Variants of a minibinder against a Zn-ribbon domain-containing OB-fold protein

The target is a Zn-ribbon domain-containing OB-fold protein from Nocardiaceae.

Target sequence: MTTFVAPTDLFRVDGDRVYLIASRSSTSDHLVFPAESDQEVVELAPEGLLYTWTSQEFPPPSPPALPDGEFRPFGVGYVEFPEGLLVEGRLTTCNPDELTIDGRMRVVVVPFAGGDTFAFAPVTDSAEGGQ

Starting binder sequence: GAFFLRIEPVKIPAKEAKDYKDAVELFFEQDEDVEFYILPIENKVKDPDTEKAFLVMVRKKGGEDYVYALVTVRYDKDEDEYEIIGDSQHEYYN

Computed backbone of the complex, before any changes:
Amino acid sequence: MTTFVAPTDLFRVDGDRVYLIASRSSTSDHLVFPAESDQEVVELAPEGLLYTWTSQEFPPPSPPALPDGEFRPFGVGYVEFPEGLLVEGRLTTCNPDELTIDGRMRVVVVPFAGGDTFAFAPVTDSAEGGQ
Amino acid sequence: GAFFLRIEPVKIPAKEAKDYKDAVELFFEQDEDVEFYILPIENKVKDPDTEKAFLVMVRKKGGEDYVYALVTVRYDKDEDEYEIIGDSQHEYYN
């Protein structure tokens, strides 16, 4: 039912676009993220739609030990990719004025734990109306 | 490195779970090797008439780090059952 996974290749960067690396089972045709090593690689689109989100605004309850330093609020959400996969990730904002269910979310790279990881950012249309 | 929790979809009859939160508890309680905590926070979901989401902290028993899993549960009125519809999630709390 639940399995902890420690993958090594989560995403690929190509210019200003970031593609999450998923895989497809040859027998079930289901996609999974992170990718499994014995399956066909499928790169997800660089954008998806925000499916579900929340923010954690207070420290976790005891008994999980708190890390050193101050707790900082963070956002987390599911993004639905066109390939038909929901992926959970950190959000670059937890401001509800910037987040909309079914809003466009792009994959970005952010610093994490001395390296880089992916996160989701709301797409702001800086082009003038797209027309 | 990053850790992810892979969750496979399951269906839980309503006669076994009395509400959405109970369905999530039953799902995680079946795994004797994990500790979990369901955070009582309001979540934004696509179909609020039938779905609820829960932020769940999960770790292996005896482990140091936990992941945050945003678990979505859908109630199917016709089948009278809850469906856990979350995929793999990851977060080191820090």

Nothing here has been assayed; all structures and effects on binding are computed predictions.

1. The F4L/L55M/A69V mutant is predicted to bind about as avidly as the template (the best design so far, here the starting binder). Binder Leu4 keeps the backbone hydrogen bond to target Val5 and the contact with Pro34, but loses the phenylalanine's reach to Pro7, Leu10 and Phe118. Binder Met55 exchanges target Gln56 for Tyr78, which binder Val69 only grazes. The pose shifts, and new contacts may offset the losses. The edits are not kept.

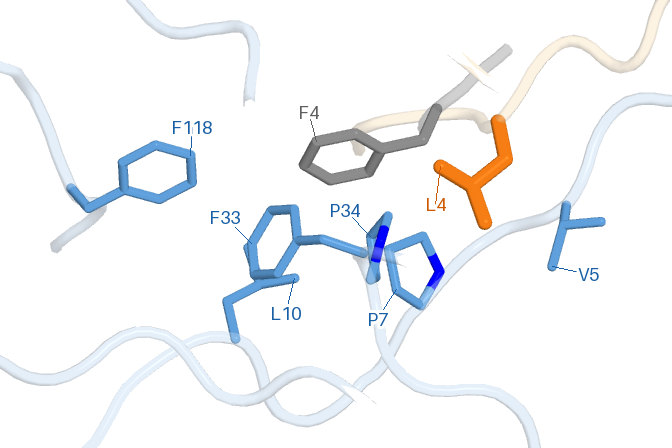
F4L with target Val5, Pro7, Leu10, Pro34 and Phe118, showing the old side chain in gray, the new in orange and target residues in blue. Only one of the repeated predictions is pictured each time, with dashes for its possible hydrogen bonds; some don't hold up in repeat predictions, and the text doesn't count them.

2. For the I41F/K46T variant, predicted affinity declines. In the template, binder Ile41 rests on target Thr54, while binder Lys46 lies against target Tyr51 and Ile101 and forms a salt bridge with Asp102. A short, neutral threonine probably cannot do the same, but the candidate cannot be placed reliably, and neither edit can be singled out. The template stands.

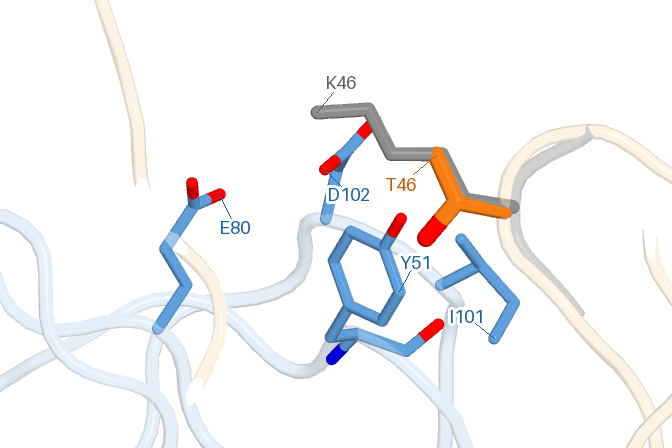
K46T, overlaid on the template's pose, with target Tyr51, Glu80, Ile101 and Asp102.

3. For the I7K/K46H/Y93E variant, we would expect binding on par with the template's. Binder His46 still meets target Tyr51 and Ile101, adds a backbone hydrogen bond to Tyr51, and replaces the Asp102 salt bridge with a hydrogen bond, so it may cover much of the lysine's role. In a shifted pose, binder position 7 stays marginal and position 93 leaves target Pro60. None of the edits is retained.

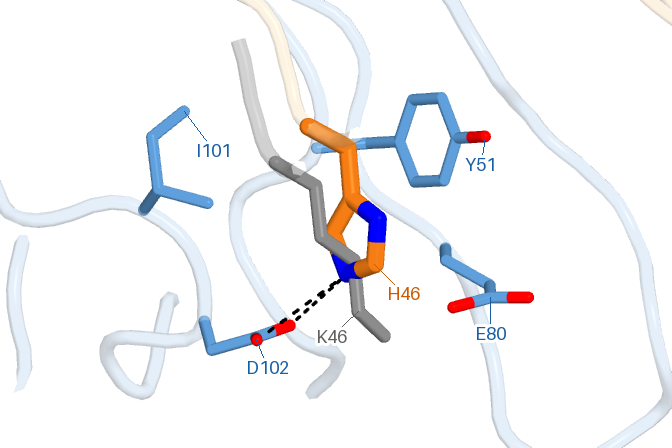
K46H with target Tyr51, Glu80, Ile101 and Asp102.

4. With D31Y/I41E, the predicted binding is essentially unchanged relative to the template. Binder position 31 trades a hydrogen bond to target Thr2 for packing against Met1, and binder Glu41 only skims the target segment from Thr54 to Phe58. Gains elsewhere, including a hydrogen bond from binder Thr72 to target Thr52, may compensate. The candidate is set aside.

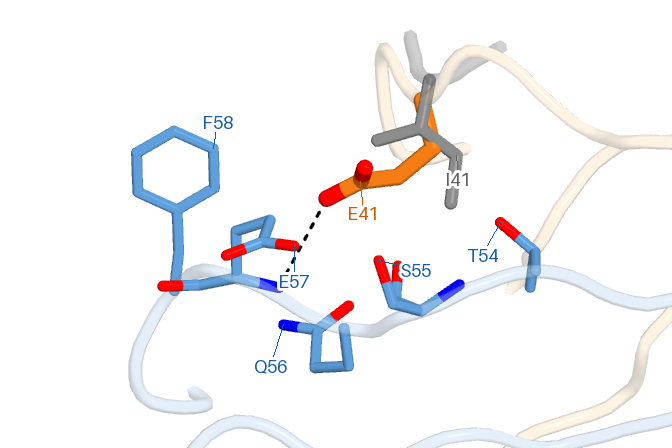
I41E beside the target segment from Thr54 to Phe58.

5. Given T72I, modelled binding to the target rises. Binder Thr72, on the fifth strand, scarcely reaches target Thr52, whereas isoleucine settles against Tyr51, Thr52 and Tyr78. It keeps the β-branching that suits a strand, and its larger nonpolar surface probably fits the two aromatic rings better. This candidate becomes the template.

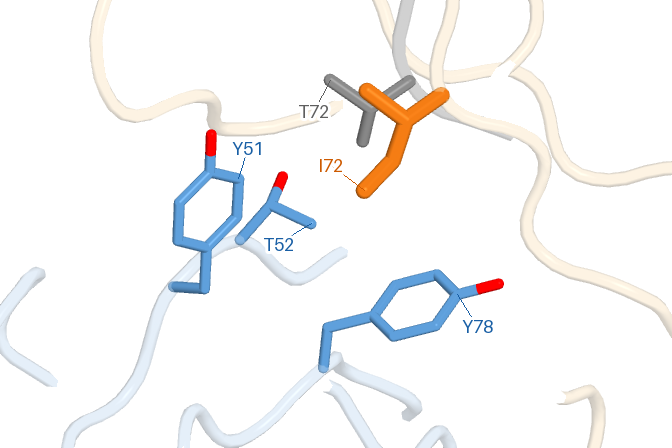
T72I with target Tyr51, Thr52 and Tyr78.

6. The L39F/R59K/D87E mutant is expected to bind much as the template does. Binder Phe39 makes fuller contact with target Gln56 and Pro60 than leucine does, but binder Glu87 loosens the contact with target Leu85. Binder position 59 remains at the fringe of target Phe4. These small changes may cancel, and they are not carried forward.

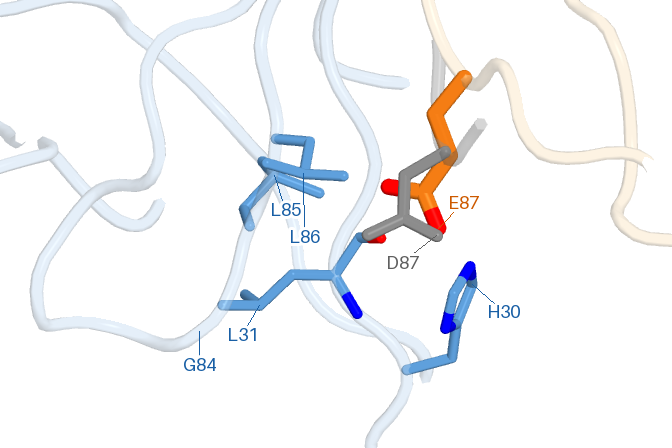
D87E with target His30, Leu31, Leu85 and Leu86.

7. For the Y37E/N43P variant, computed affinity improves greatly. Binder Glu37 gives up the tyrosine's packing against target Pro61 and Pro64, and binder Pro43 stays against target Thr54 without the asparagine's hydrogen bond. Contacts are mostly lost, so they do not explain the gain. Proline may stiffen the binder loop in a useful shape, but neither edit is tested alone. Both enter the template.

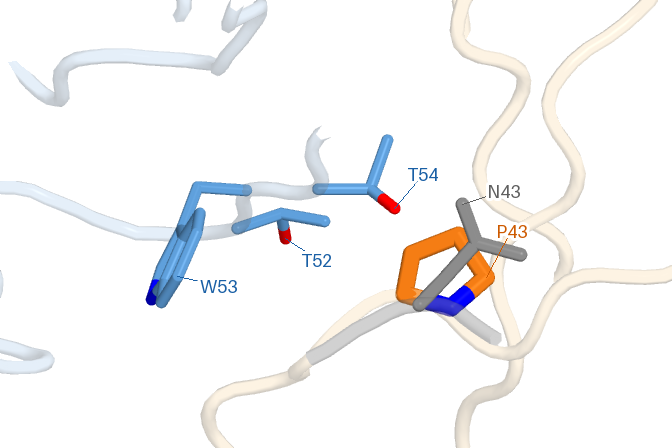
N43P with target Thr52, Trp53 and Thr54.

8. For the A2L/V45T/D47N variant, we would expect stronger binding than the template's. Each edit turns a glancing contact into a definite one. Binder Leu2 reaches the ring of target Phe112; binder Thr45, shaped like valine but bearing a hydroxyl, hydrogen-bonds to target Thr52; and binder Asn47 hydrogen-bonds to target Tyr51. Any of these could contribute, and all are carried forward.

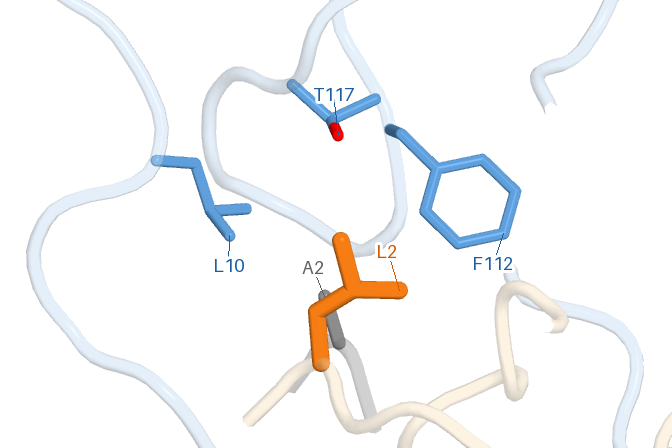
A2L with target Leu10, Phe112 and Thr117.

9. With P43I/Y68E, the prediction is weakened binding relative to the template. Binder Tyr68 spans target Gln56, Pro60, Pro64 and Phe74, a largely nonpolar patch suited to an aromatic ring, and glutamate retains only Phe74. Binder Ile43 still meets target Thr54, but neighbouring binder Lys44 and Thr45 lose their hydrogen bonds to target Trp53 and Thr52, respectively. Either the missing ring or a rearranged loop could be responsible. The edits are dropped.

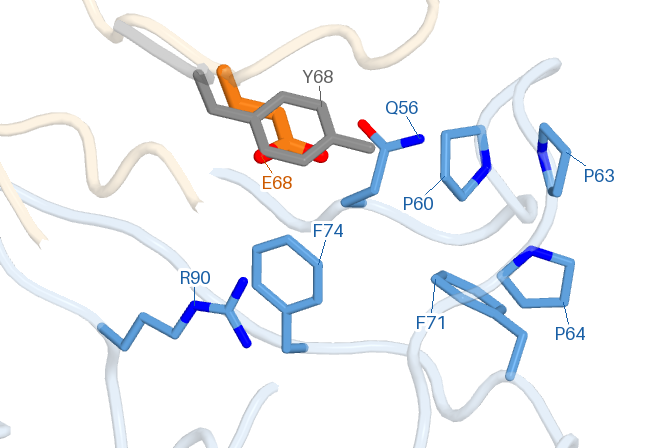
Y68E with target Gln56, Pro60, Pro64 and Phe74.

10. Given E8R/K44G/I72T, predicted binding drops sharply. Binder Gly44 keeps the backbone hydrogen bond to target Trp53 but has no side chain to lay against it. Binder Thr72 surrenders the packing on target Tyr51, Thr52 and Tyr78, undoing candidate 5, which probably explains part of the fall. A new salt bridge from binder Arg8 to target Glu36 does not rescue the candidate, and the template is unchanged.

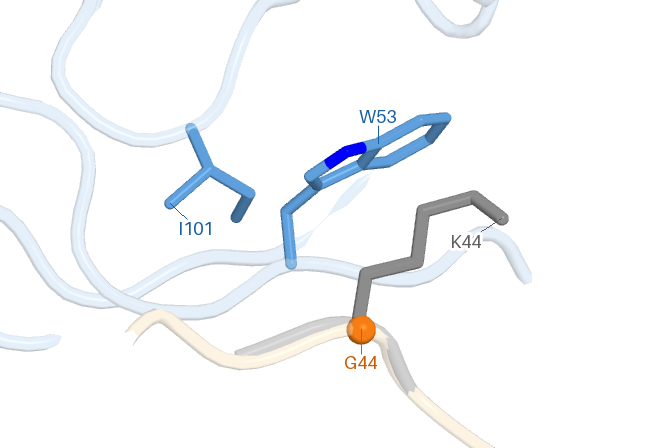
K44G with target Trp53 and Ile101.

11. The P43Y/K46Y/H90Q mutant is predicted to bind far less avidly than the template. Binder Tyr46 preserves the lysine's packing and backbone hydrogen bond but, being neutral, loses the salt bridges to target Glu80 and Asp102. Binder Tyr43 only brushes target Thr54, and binder Gln90 loses a faint contact with target Glu88. Since His46 is tolerated without a salt bridge in candidate 3, charge may not be the whole cause, and removing binder Pro43 may also matter. No edit is kept.

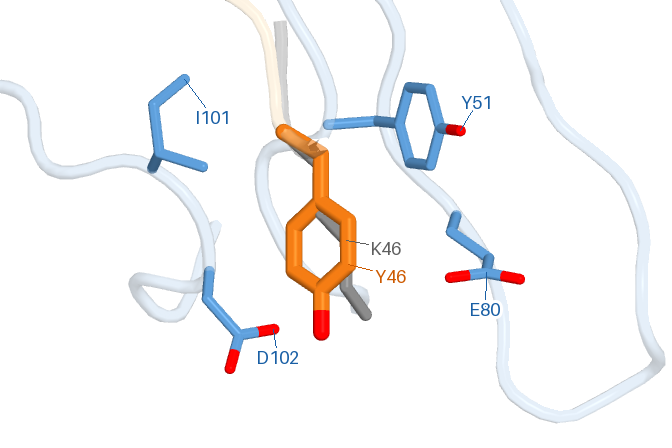
K46Y with target Tyr51, Glu80, Ile101 and Asp102.

12. For the E51W/L70V/H90Q variant, modelled affinity declines steeply. Binder Leu70 lies across target Thr52, Val76, Gly77, Tyr78 and Glu88, and its backbone hydrogen-bonds to Tyr78 and Glu88. The shorter valine keeps only packing with Val76 and Tyr78. Binder Trp51 adds target Leu86, while binder Gln90 makes no lasting contact. The pose shifts and binder Phe4 loses its backbone pairing with target Val5, suggesting that the altered side-chain sizes unseat distant parts of the interface. The template stands.

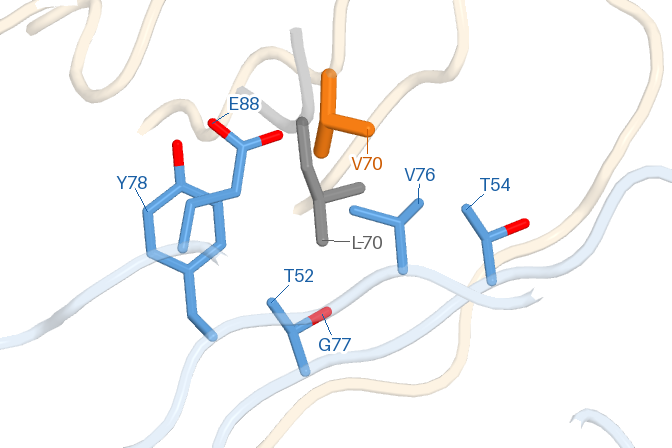
L70V with target Thr52, Val76, Gly77, Tyr78 and Glu88.

13. For the K44R variant, we would expect binding to match the template's. Binder Arg44, like lysine, lies along target Trp53 and pairs with its backbone. Both side chains have a long aliphatic stem, which probably matters more here than the shape of the charged tip. Lysine is retained.

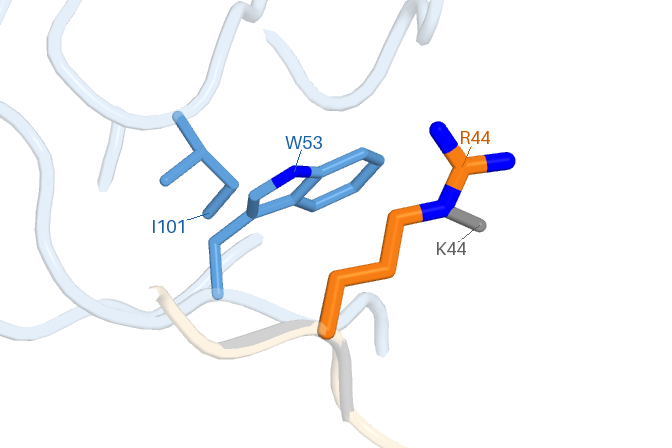
K44R with target Trp53 and Ile101.

14. With Y66H, computed binding is about the same as the template's. The smaller ring of binder His66 keeps the contact with target Pro64 and loses that with Ser62, which suggests that the latter contributes little. The template keeps its tyrosine.

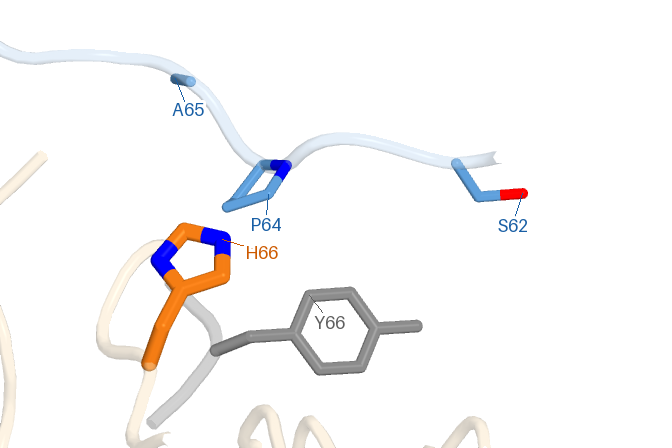
Y66H with target Ser62, Pro64 and Ala65.

15. Given Y92W, predicted binding stays level. Tyrosine and tryptophan at this binder loop position both merely graze target Phe112, so the larger ring apparently finds little more surface to cover. The edit is not adopted.

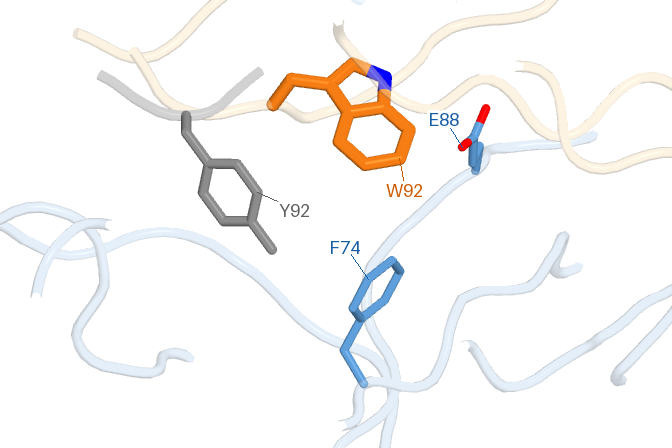
Y92W, with the template overlaid on the candidate's pose, near target Phe74 and Glu88.

16. The F27Y/K44G/T45A mutant is expected to bind much less avidly than the template. Binder Gly44 loses both packing and backbone pairing with target Trp53, bonding to Thr52 instead. Binder Ala45 lacks the hydroxyl that engages target Thr52, and binder Tyr27 leaves target Thr2. The pose shifts, again separating the backbones of binder Phe4 and target Val5. A more flexible loop with less side-chain contact is a plausible cause, although K44G is never tested alone. The candidate is discarded.

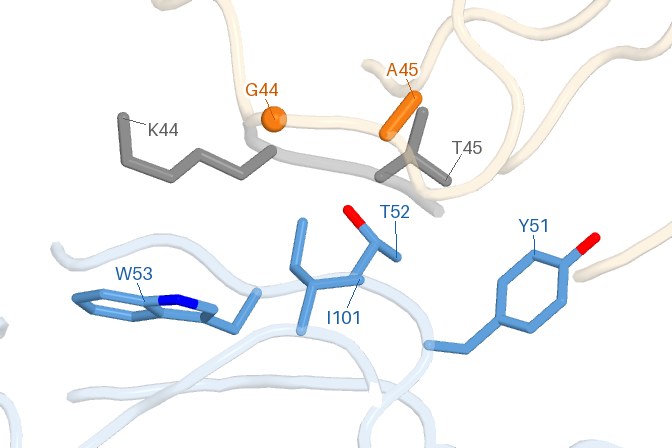
K44G and T45A with target Tyr51, Thr52, Trp53 and Ile101.

17. For the N47D/Y68I variant, predicted affinity declines markedly. Binder Asp47 loses the hydrogen bond to target Tyr51. Binder Ile68 only skims target Phe74 and Glu88, leaving Gln56, Pro60 and Pro64. Together with candidate 9, this suggests that the patch prefers a broad ring, though each replacement of binder Tyr68 comes with a second edit. Neither edit is kept.

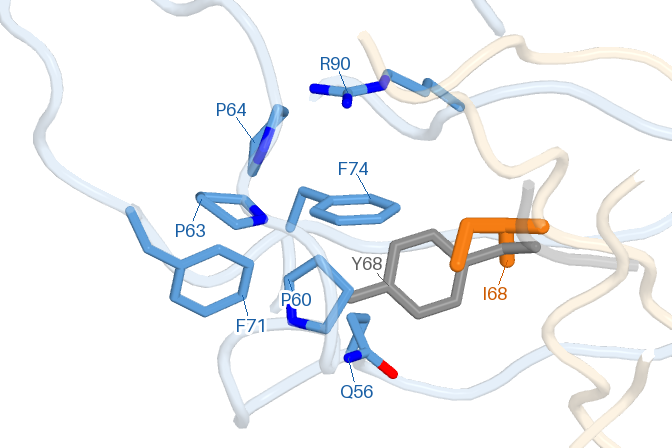
Y68I with target Gln56, Pro60, Pro64 and Phe74.

The best design overall is candidate 8, which carries A2L, Y37E, N43P, V45T, D47N and T72I. It is predicted to bind far better than the starting binder, and its interface is modelled with confidence.

Final binder sequence: GLFFLRIEPVKIPAKEAKDYKDAVELFFEQDEDVEFEILPIEPKTKNPDTEKAFLVMVRKKGGEDYVYALVIVRYDKDEDEYEIIGDSQHEYYN

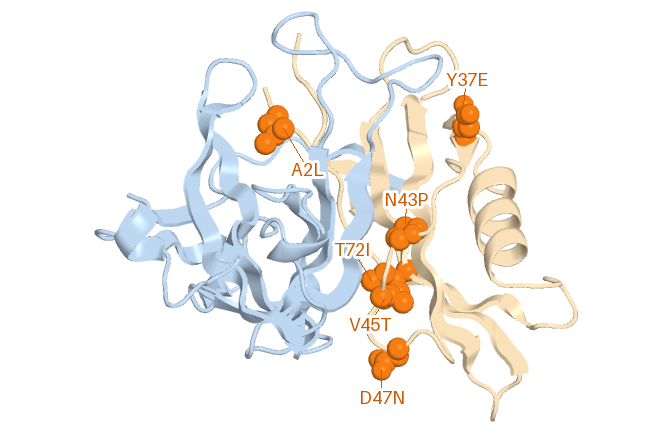
The final complex, with the target in pale blue, the binder in pale orange and side chains that differ from the start as orange spheres.

The predictions favor a binder loop that follows the target strand from Tyr51 to Thr54. In the binder, this means proline at 43 (introduced together with Glu37), a long side chain such as lysine or arginine at 44, and neutral hydrogen-bonding residues at 45 and 47. Binder Lys46 suits the acidic target residues Glu80 and Asp102, although histidine appears tolerable.

On the binder's fifth strand, they favor an aromatic residue at 68 against target Pro60, Pro64 and Phe74, leucine at 70 over target Val76 to Tyr78, and isoleucine at 72 against target Tyr51 and Tyr78. Only the last is an improvement isolated by a single edit. The preferred pose also pairs the binder's first strand with the target's N-terminal strand, with nonpolar binder Leu2 and Phe4 against target Phe112 and Phe118, respectively.

The predictions disfavor candidates that put glycine at binder position 44, replace Pro43 or Tyr68, shorten Leu70, or put threonine or tyrosine at 46, although all of these are seen only alongside other edits. Exchanging one ring for another at binder position 66 or 92 makes little predicted difference.